User: The target is a bacterial acylphosphatase: MTTVRILISGFVQGVGFRHFIKSNAQSLNLTGWVKNIPGGNVEANIQGDEKNIESLIALCKKGPFLSEVENIEVEKNNDSERFDKFEILK

The starting nanobody, numbered sequentially, is: QVQLVESGGGLVQAGGSLRLSCAASGSIGIIIVMGWYRQAPGKQRDFLAVIDIDGDTNYADSVKGRFTISRDNAKNTAYLQMNSLKVEDTAVYYCAALVLQGGFYDYWGQGTQVTVSS

The predicted pose of the binder on its target:
């Protein structure tokens, strides 16, 4: 069980990225959250099987068809918080 | 299947305004994003504006301050308010949608002609 925080930059807000992440996370049995942050980036906190997290990150590199991903920063999160679902925040 | 139909195009004088509509119909699912693009003869299709289901928007720099995208959830319709039109805005304007229905699907409308005369 691993928790990873990612920050996605580029043309990534307003293009369905949060719903893309939520739908794929649910299919991969991952929990956590995703939100738009001020400045135009998308941030997600993803919890579950490490191989499935890697699969979700690979999908995020492509993104939904209207997006242009410039960079994804990935950081292991040592927070002990547990999530029981995947949510879009705010 | 989703069908997108644009309306509101036509001939307008430079400096004028025009409002485009894009209505979605059919087995719609959830329309996550609606957007507007345009294509002038001999050029690539250019991004103009998008709006997602939560109301977040994004605009091309060339139209910021002049164009405003909005959507009406009850009618599954997006609008593009175009102000201070210039001759270089002359193009076919296309609506696009990203739909969630068991997966993500993209749809395009047939386009509506906008002609700006000097």
């Amino acid at each position: 069980m691993t928790t990873v925080r990612i920050l996605i930059s580029g043309f990534v807000q307003g293009v369905g990225f949060r719903h893309f992440i939520k739908s794929n996370a649910q299919s991969l049995n991952l929990t956590g959250w995703v939100k738009n942050i001020p400045g135009g980036n998308v941030e997600a906190n993803i919890q579950g099987d490490e191989k499935n997290i890697e699969s979700l990150i690979a999908l995020c590199k492509k993104g939904p068809f209207l997006s242009e991903v410039e960079n994804i920063e990935v950081e292991k999160n040592n927070d002990s918080e547990r999530f029981d679902k995947f949510e879009i925040l705010k | 299947q989703v069908q997108l139909v644009e309306s509101g195009g036509g001939l307008v004088q430079a400096g004028g305004s025009l409002r485009l509509s894009c209505a979605a119909s059919g087995s719609i699912g959830i329309i996550i994003v609606m957007g507007w693009y345009r294509q002038a003869p001999g050029k690539q299709r250019d991004f103009l504006a998008v709006i997602d289901i939560d109301g977040d928007t994004n605009y091309a720099d060339s139209v910021k301050g002049r164009f405003t995208i909005s959507r009406d959830n009850a009618k599954n319709t997006a609008y593009l308010q175009m102000n201070s039109l210039k001759v270089e805005d002359t193009a076919v304007y296309y609506c696009a949608a990203l739909v969630l229905q068991g997966g993500f699907y993209d749809y395009w409308g047939q386009g509506t002609q906008v002609t700006v005369s000097s």

Reply: Every structure and binding change here is a computational prediction, not an observation.

User: The first mutant changes the nanobody's isoleucine 53 to asparagine and phenylalanine 104 to leucine. Ile53 grazes target His19, while Phe104, in CDR3, rests on the target helix at Phe20 and Ser23. Is predicted binding stronger or weaker?

Reply: Weaker. Asn53 still grazes His19, but Leu104 reaches only Phe20. Leucine may cover the helix less well, though either mutation could be responsible.

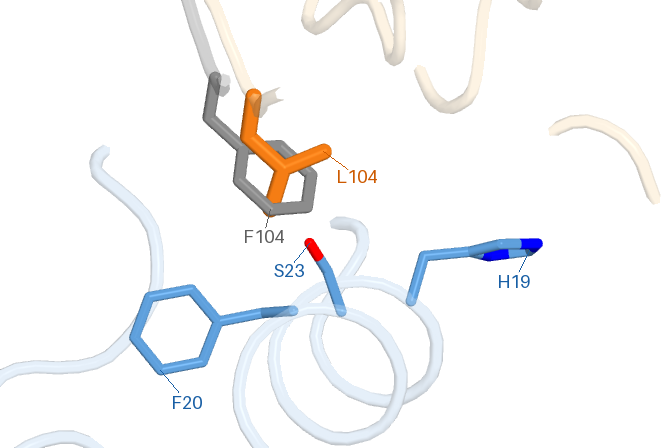
Phenylalanine 104 to leucine near His19, Phe20 and Ser23, with the old side chain gray, the new orange and target residues blue. Each close-up shows one of several predicted models, with close polar atoms joined by dashes; the text follows the consensus of the predictions, so the two can differ.

User: Next come aspartate 54 to asparagine and leucine 98 to alanine. Asp54, in CDR2, forms a salt bridge with target Arg18; Leu98, in CDR3, touches target Phe65. Does the modelled grip tighten?

Reply: Seemingly not; it loosens. Both positions lose their contacts and the pose shifts. Despite new contacts elsewhere in CDR3, the nanobody's Asp52 and Asp56 also lose their bridges to Arg18, a plausible cost.

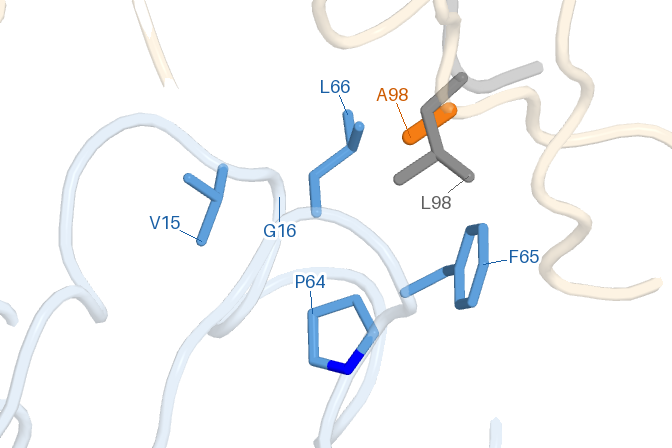
Leucine 98 to alanine near target Pro64, Phe65 and Leu66.

User: With only leucine 98 to phenylalanine, beside target Phe65, would you expect a stronger or weaker binder?

Reply: Stronger, and this becomes the baseline. Phe98 adds target Gly16 and Pro64, so its flat ring probably fills space between these loops that leucine leaves empty.

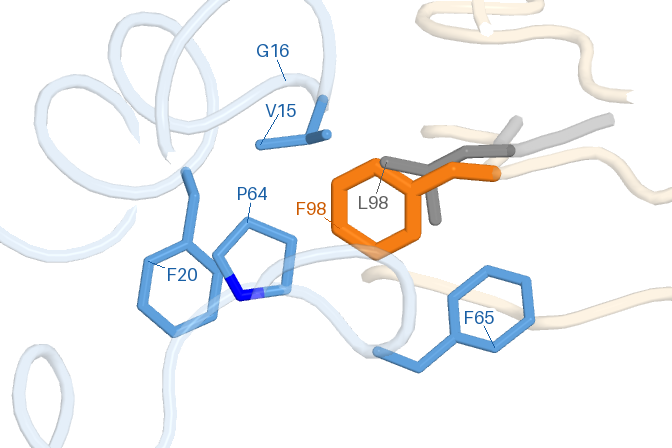
Leucine 98 to phenylalanine near target Gly16, Pro64 and Phe65.

User: Phe98 now meets target Gly16, Pro64 and Phe65. Does phenylalanine 98 to tryptophan raise, lower or preserve predicted binding?

Reply: It lowers it. Trp98 keeps those partners and adds target Phe20, so the contacts don't explain the loss. The larger ring may fit awkwardly.

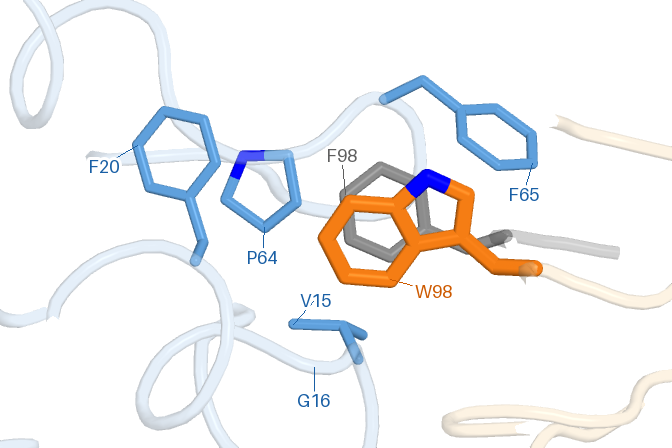
Phenylalanine 98 to tryptophan near target Gly16, Phe20 and Phe65.

User: Asp106, in CDR3, lies against target Phe65. Is aspartate 106 to glutamate a predicted gain in affinity?

Reply: No, computed affinity falls. Glu106 keeps that contact, but the nanobody's Phe98 loses target Gly16. The extra length may disturb neighboring packing.

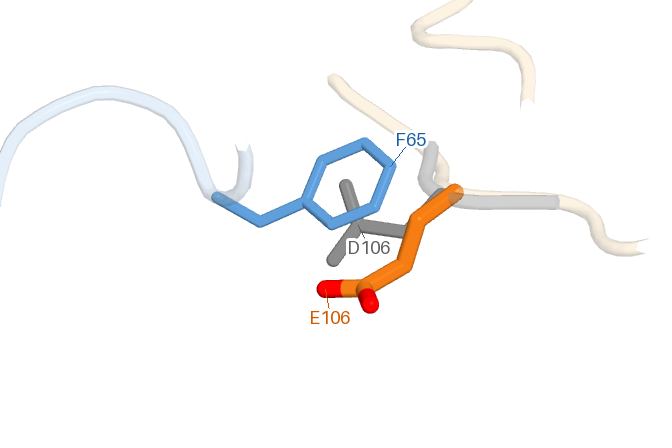
Aspartate 106 to glutamate beside target Phe65.

User: Take isoleucine 32 to alanine with aspartate 56 to serine. Ile32, in CDR1, touches target His19; Asp56 bridges to target Arg18 and hydrogen-bonds to Asn36. Is this predicted to be stronger or weaker than the baseline?

Reply: Much weaker. Ala32 loses His19, Ser56 keeps only Asn36, and the nanobody's Tyr37 and Phe98 lose some packing. Both replacements may be too small, but their effects can't be separated.

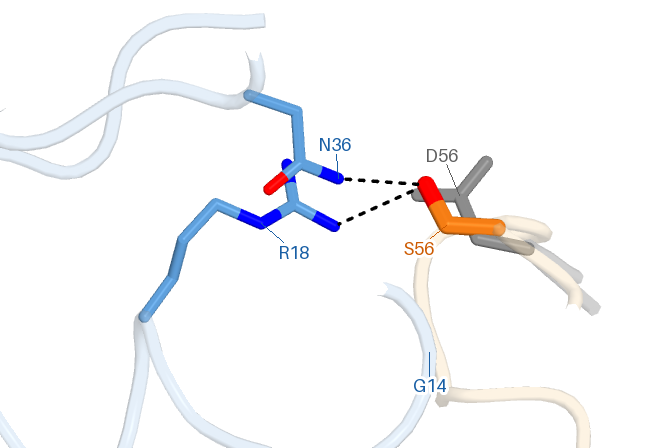
Aspartate 56 to serine near target Arg18 and Asn36.

User: Asp54 pairs with target Arg18, and Asp106 touches target Phe65. With aspartate 54 to asparagine and aspartate 106 to asparagine, does the model show a tighter hold?

Reply: Seemingly not; it loosens greatly. Asn54 only brushes target Arg18 and His19, while Asn106 stays on Phe65. The lost salt bridge is a likely cause, though both charges disappear together.

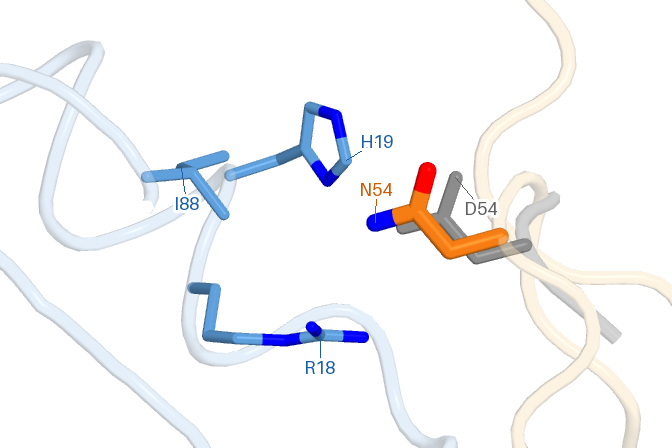
Aspartate 54 to asparagine near target Arg18 and His19.

User: Val33, in CDR1, touches target Val15 and Leu66; Gln101, in CDR3, has no stable partner. Would you expect valine 33 to alanine plus glutamine 101 to arginine to bind more strongly or weakly?

Reply: More strongly, and both mutations join the baseline. Ala33 keeps only Val15, and Arg101 has no stable partner either. However, the nanobody's Val50 gains target Gly14 and Val15, and its Asp54 bridges to target Lys90. Alanine may allow closer seating, but neither mutation is tested alone.

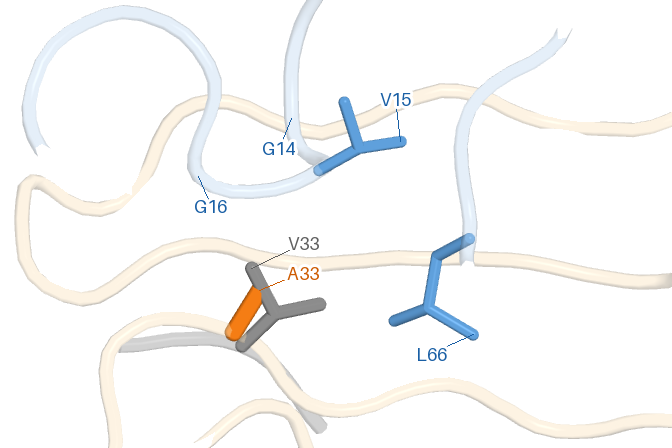
Valine 33 to alanine near target Val15 and Leu66.

User: Ala33 sits on target Val15. Does alanine 33 to glutamine raise, lower or preserve computed binding?

Reply: It lowers it sharply. Gln33 hydrogen-bonds to Val15's backbone and reaches target Leu66, but the recent gains at nanobody Val50 and Asp54 vanish. A long polar side chain probably crowds this greasy spot.

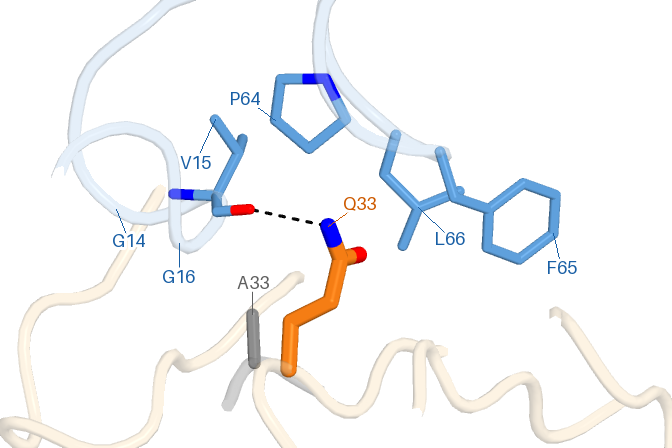
Alanine 33 to glutamine near target Val15 and Leu66.

User: Asn58, in CDR2, touches target Phe11; Leu100, in CDR3, skims target Ser23. Does asparagine 58 to valine with leucine 100 to tyrosine gain predicted affinity?

Reply: No, it is essentially unchanged, so the baseline stays. Val58 adds packing on target Gln13, and Tyr100 still only skims Ser23. Nanobody Ala96 gains target Leu66 while the Lys90 bridge goes, so the changes may cancel.

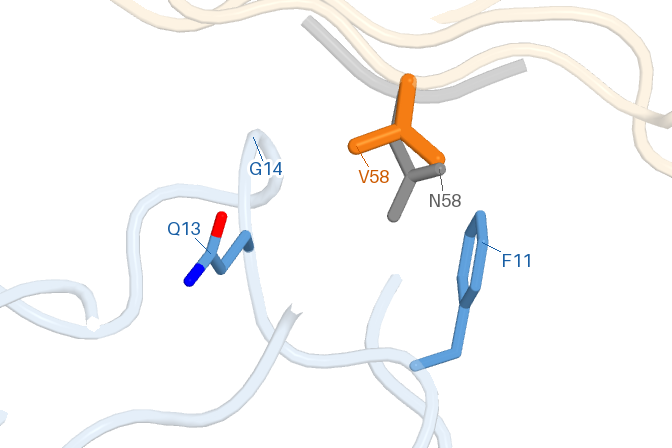
Asparagine 58 to valine near target Phe11 and Gln13.

User: Asp52, in CDR2, lies against target Gly14 and pairs with Arg18. Is aspartate 52 to tryptophan predicted to be stronger or weaker than the baseline?

Reply: Far weaker. The model finds no reliable binding arrangement, so new contacts are unknown. Tryptophan removes the charge and is probably too bulky here.

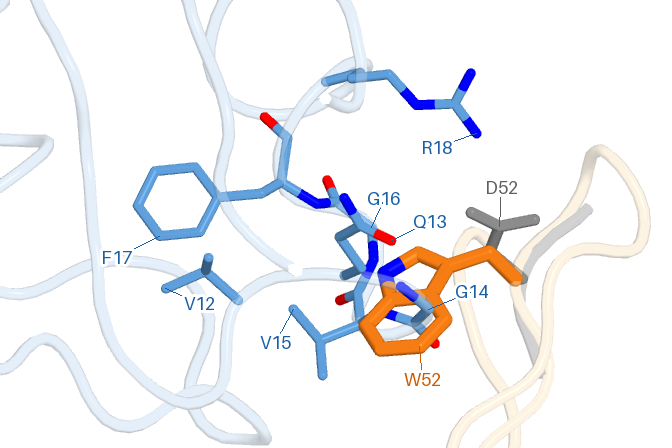
Aspartate 52 to tryptophan, overlaid on the earlier design's pose near target Gly14 and Arg18.

User: In this baseline, Phe98 touches target Phe20, Pro64 and Phe65. Does phenylalanine 98 to tryptophan tighten the modelled grip here?

Reply: Seemingly not; it loosens greatly. Trp98 adds target Gly16, yet again the extra contact doesn't help. The site appears sized for phenylalanine.

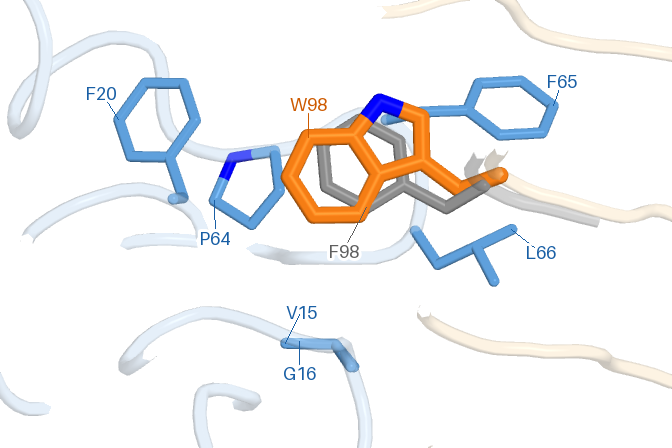
Phenylalanine 98 to tryptophan near target Gly16, Phe20, Pro64 and Phe65.

User: Asn58 touches target Phe11, and Phe104 covers target Phe20 and Ser23. Would you expect asparagine 58 to glutamine with phenylalanine 104 to aspartate to give a stronger or weaker binder?

Reply: Weaker. Gln58 adds packing and a hydrogen bond to target Gln13's backbone, while Asp104 loses Ser23. A charge against Phe20's ring is plausibly costly, though this pair can't establish that.

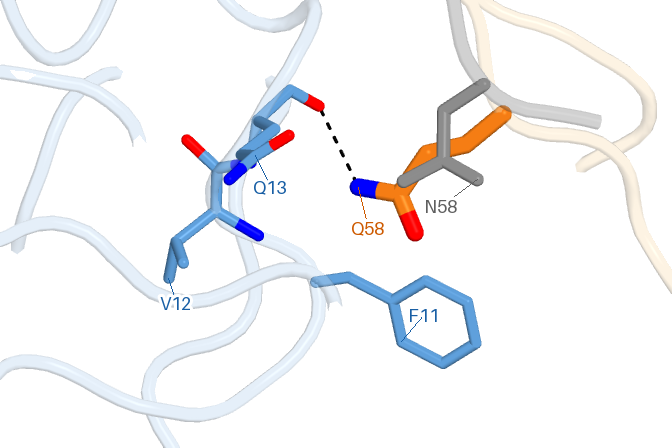
Asparagine 58 to glutamine near target Phe11 and Gln13.

User: At that same contact with target Phe20 and Ser23, does phenylalanine 104 to tyrosine raise, lower or preserve predicted binding?

Reply: It lowers it. Tyr104 keeps the packing and hydrogen-bonds to Ser23 and target His19's backbone. Those bonds may not repay the cost of stripping water from the hydroxyl.

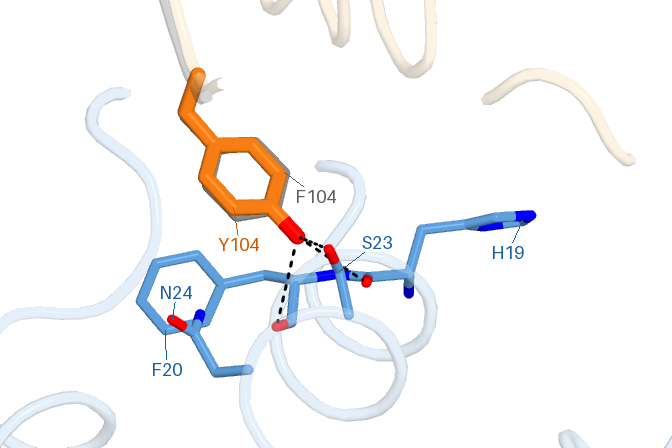
Phenylalanine 104 to tyrosine near target His19, Phe20 and Ser23.

User: Asp106 still touches target Phe65. Is aspartate 106 to isoleucine a computed gain in affinity?

Reply: No, predicted affinity drops. Ile106 adds target Leu66, but the nanobody's Val50, Ala96 and Phe98 each lose a contact. As with glutamate, the replacement seems to unsettle other packing.

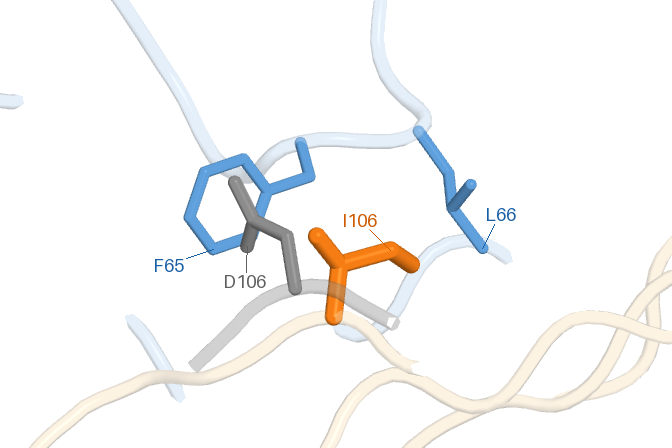
Aspartate 106 to isoleucine near target Phe65 and Leu66.

User: Ile51, in CDR2, only brushes target Gly14. Is isoleucine 51 to valine predicted to be stronger or weaker than the baseline?

Reply: Neither; it is about on par, and Ile51 stays. Valine brushes Gly14 too, suggesting this side chain contributes little to the interface.

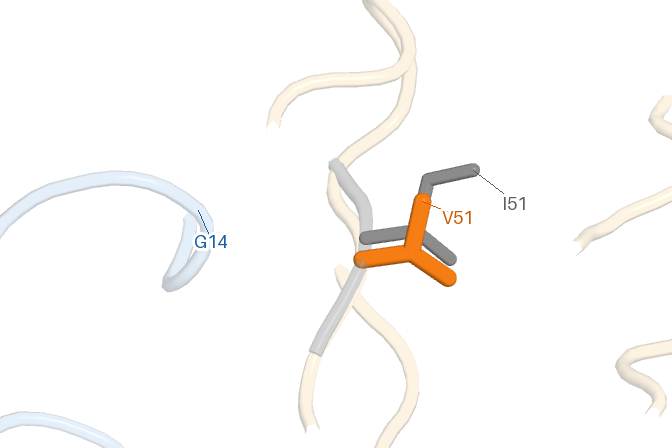
Isoleucine 51 to valine beside target Gly14.

User: Ile32 touches target Gly16 and His19; Asp56 bridges to target Arg18 and hydrogen-bonds to Asn36. With isoleucine 32 to valine and aspartate 56 to tyrosine, does the modelled grip tighten?

Reply: Seemingly yes, and both mutations join the baseline. Val32 keeps both partners, while Tyr56 lies against Arg18 and Asn36. An aromatic ring can pair well with arginine and may more than replace the salt bridge, though the pair shares the credit.

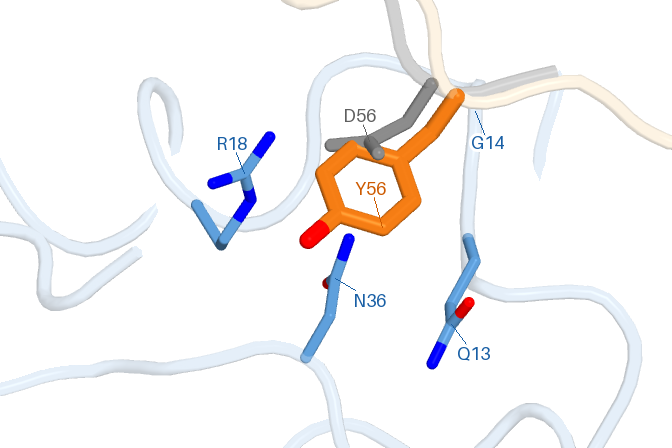
Aspartate 56 to tyrosine near target Arg18 and Asn36.

User: Which design is best overall?

Reply: That last mutant, carrying Val32, Ala33, Tyr56, Phe98 and Arg101. It has a confidently modelled interface and is predicted to bind far better than the start: QVQLVESGGGLVQAGGSLRLSCAASGSIGIIVAMGWYRQAPGKQRDFLAVIDIDGYTNYADSVKGRFTISRDNAKNTAYLQMNSLKVEDTAVYYCAAFVLRGGFYDYWGQGTQVTVSS

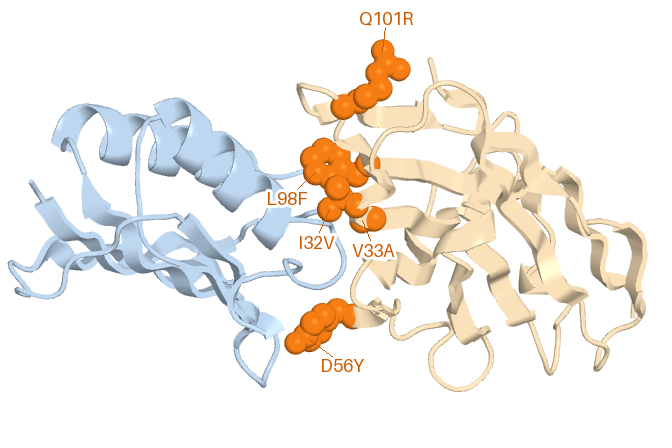
The final complex, with the target pale blue, the nanobody pale orange and side chains differing from the start as orange spheres.

User: What does this target want from a binder?

Reply: The predictions favor surrounding target Arg18 with the nanobody's acidic Asp52 and Asp54 and aromatic Tyr56. They favor phenylalanine at nanobody position 98, against target Phe20, Pro64 and Phe65, and at 104, along the helix, with aspartate kept at 106. Near target Gly14 through His19, they lean toward compact nonpolar residues: the nanobody's Val32, Ala33 and Val50. Preferences resting on paired mutations are less certain.

They disfavor tryptophan at nanobody position 52 or 98, glutamine at 33, tyrosine at 104 and, tentatively, removing the charge at 54. Extra contacts or hydrogen bonds alone don't ensure better predicted binding.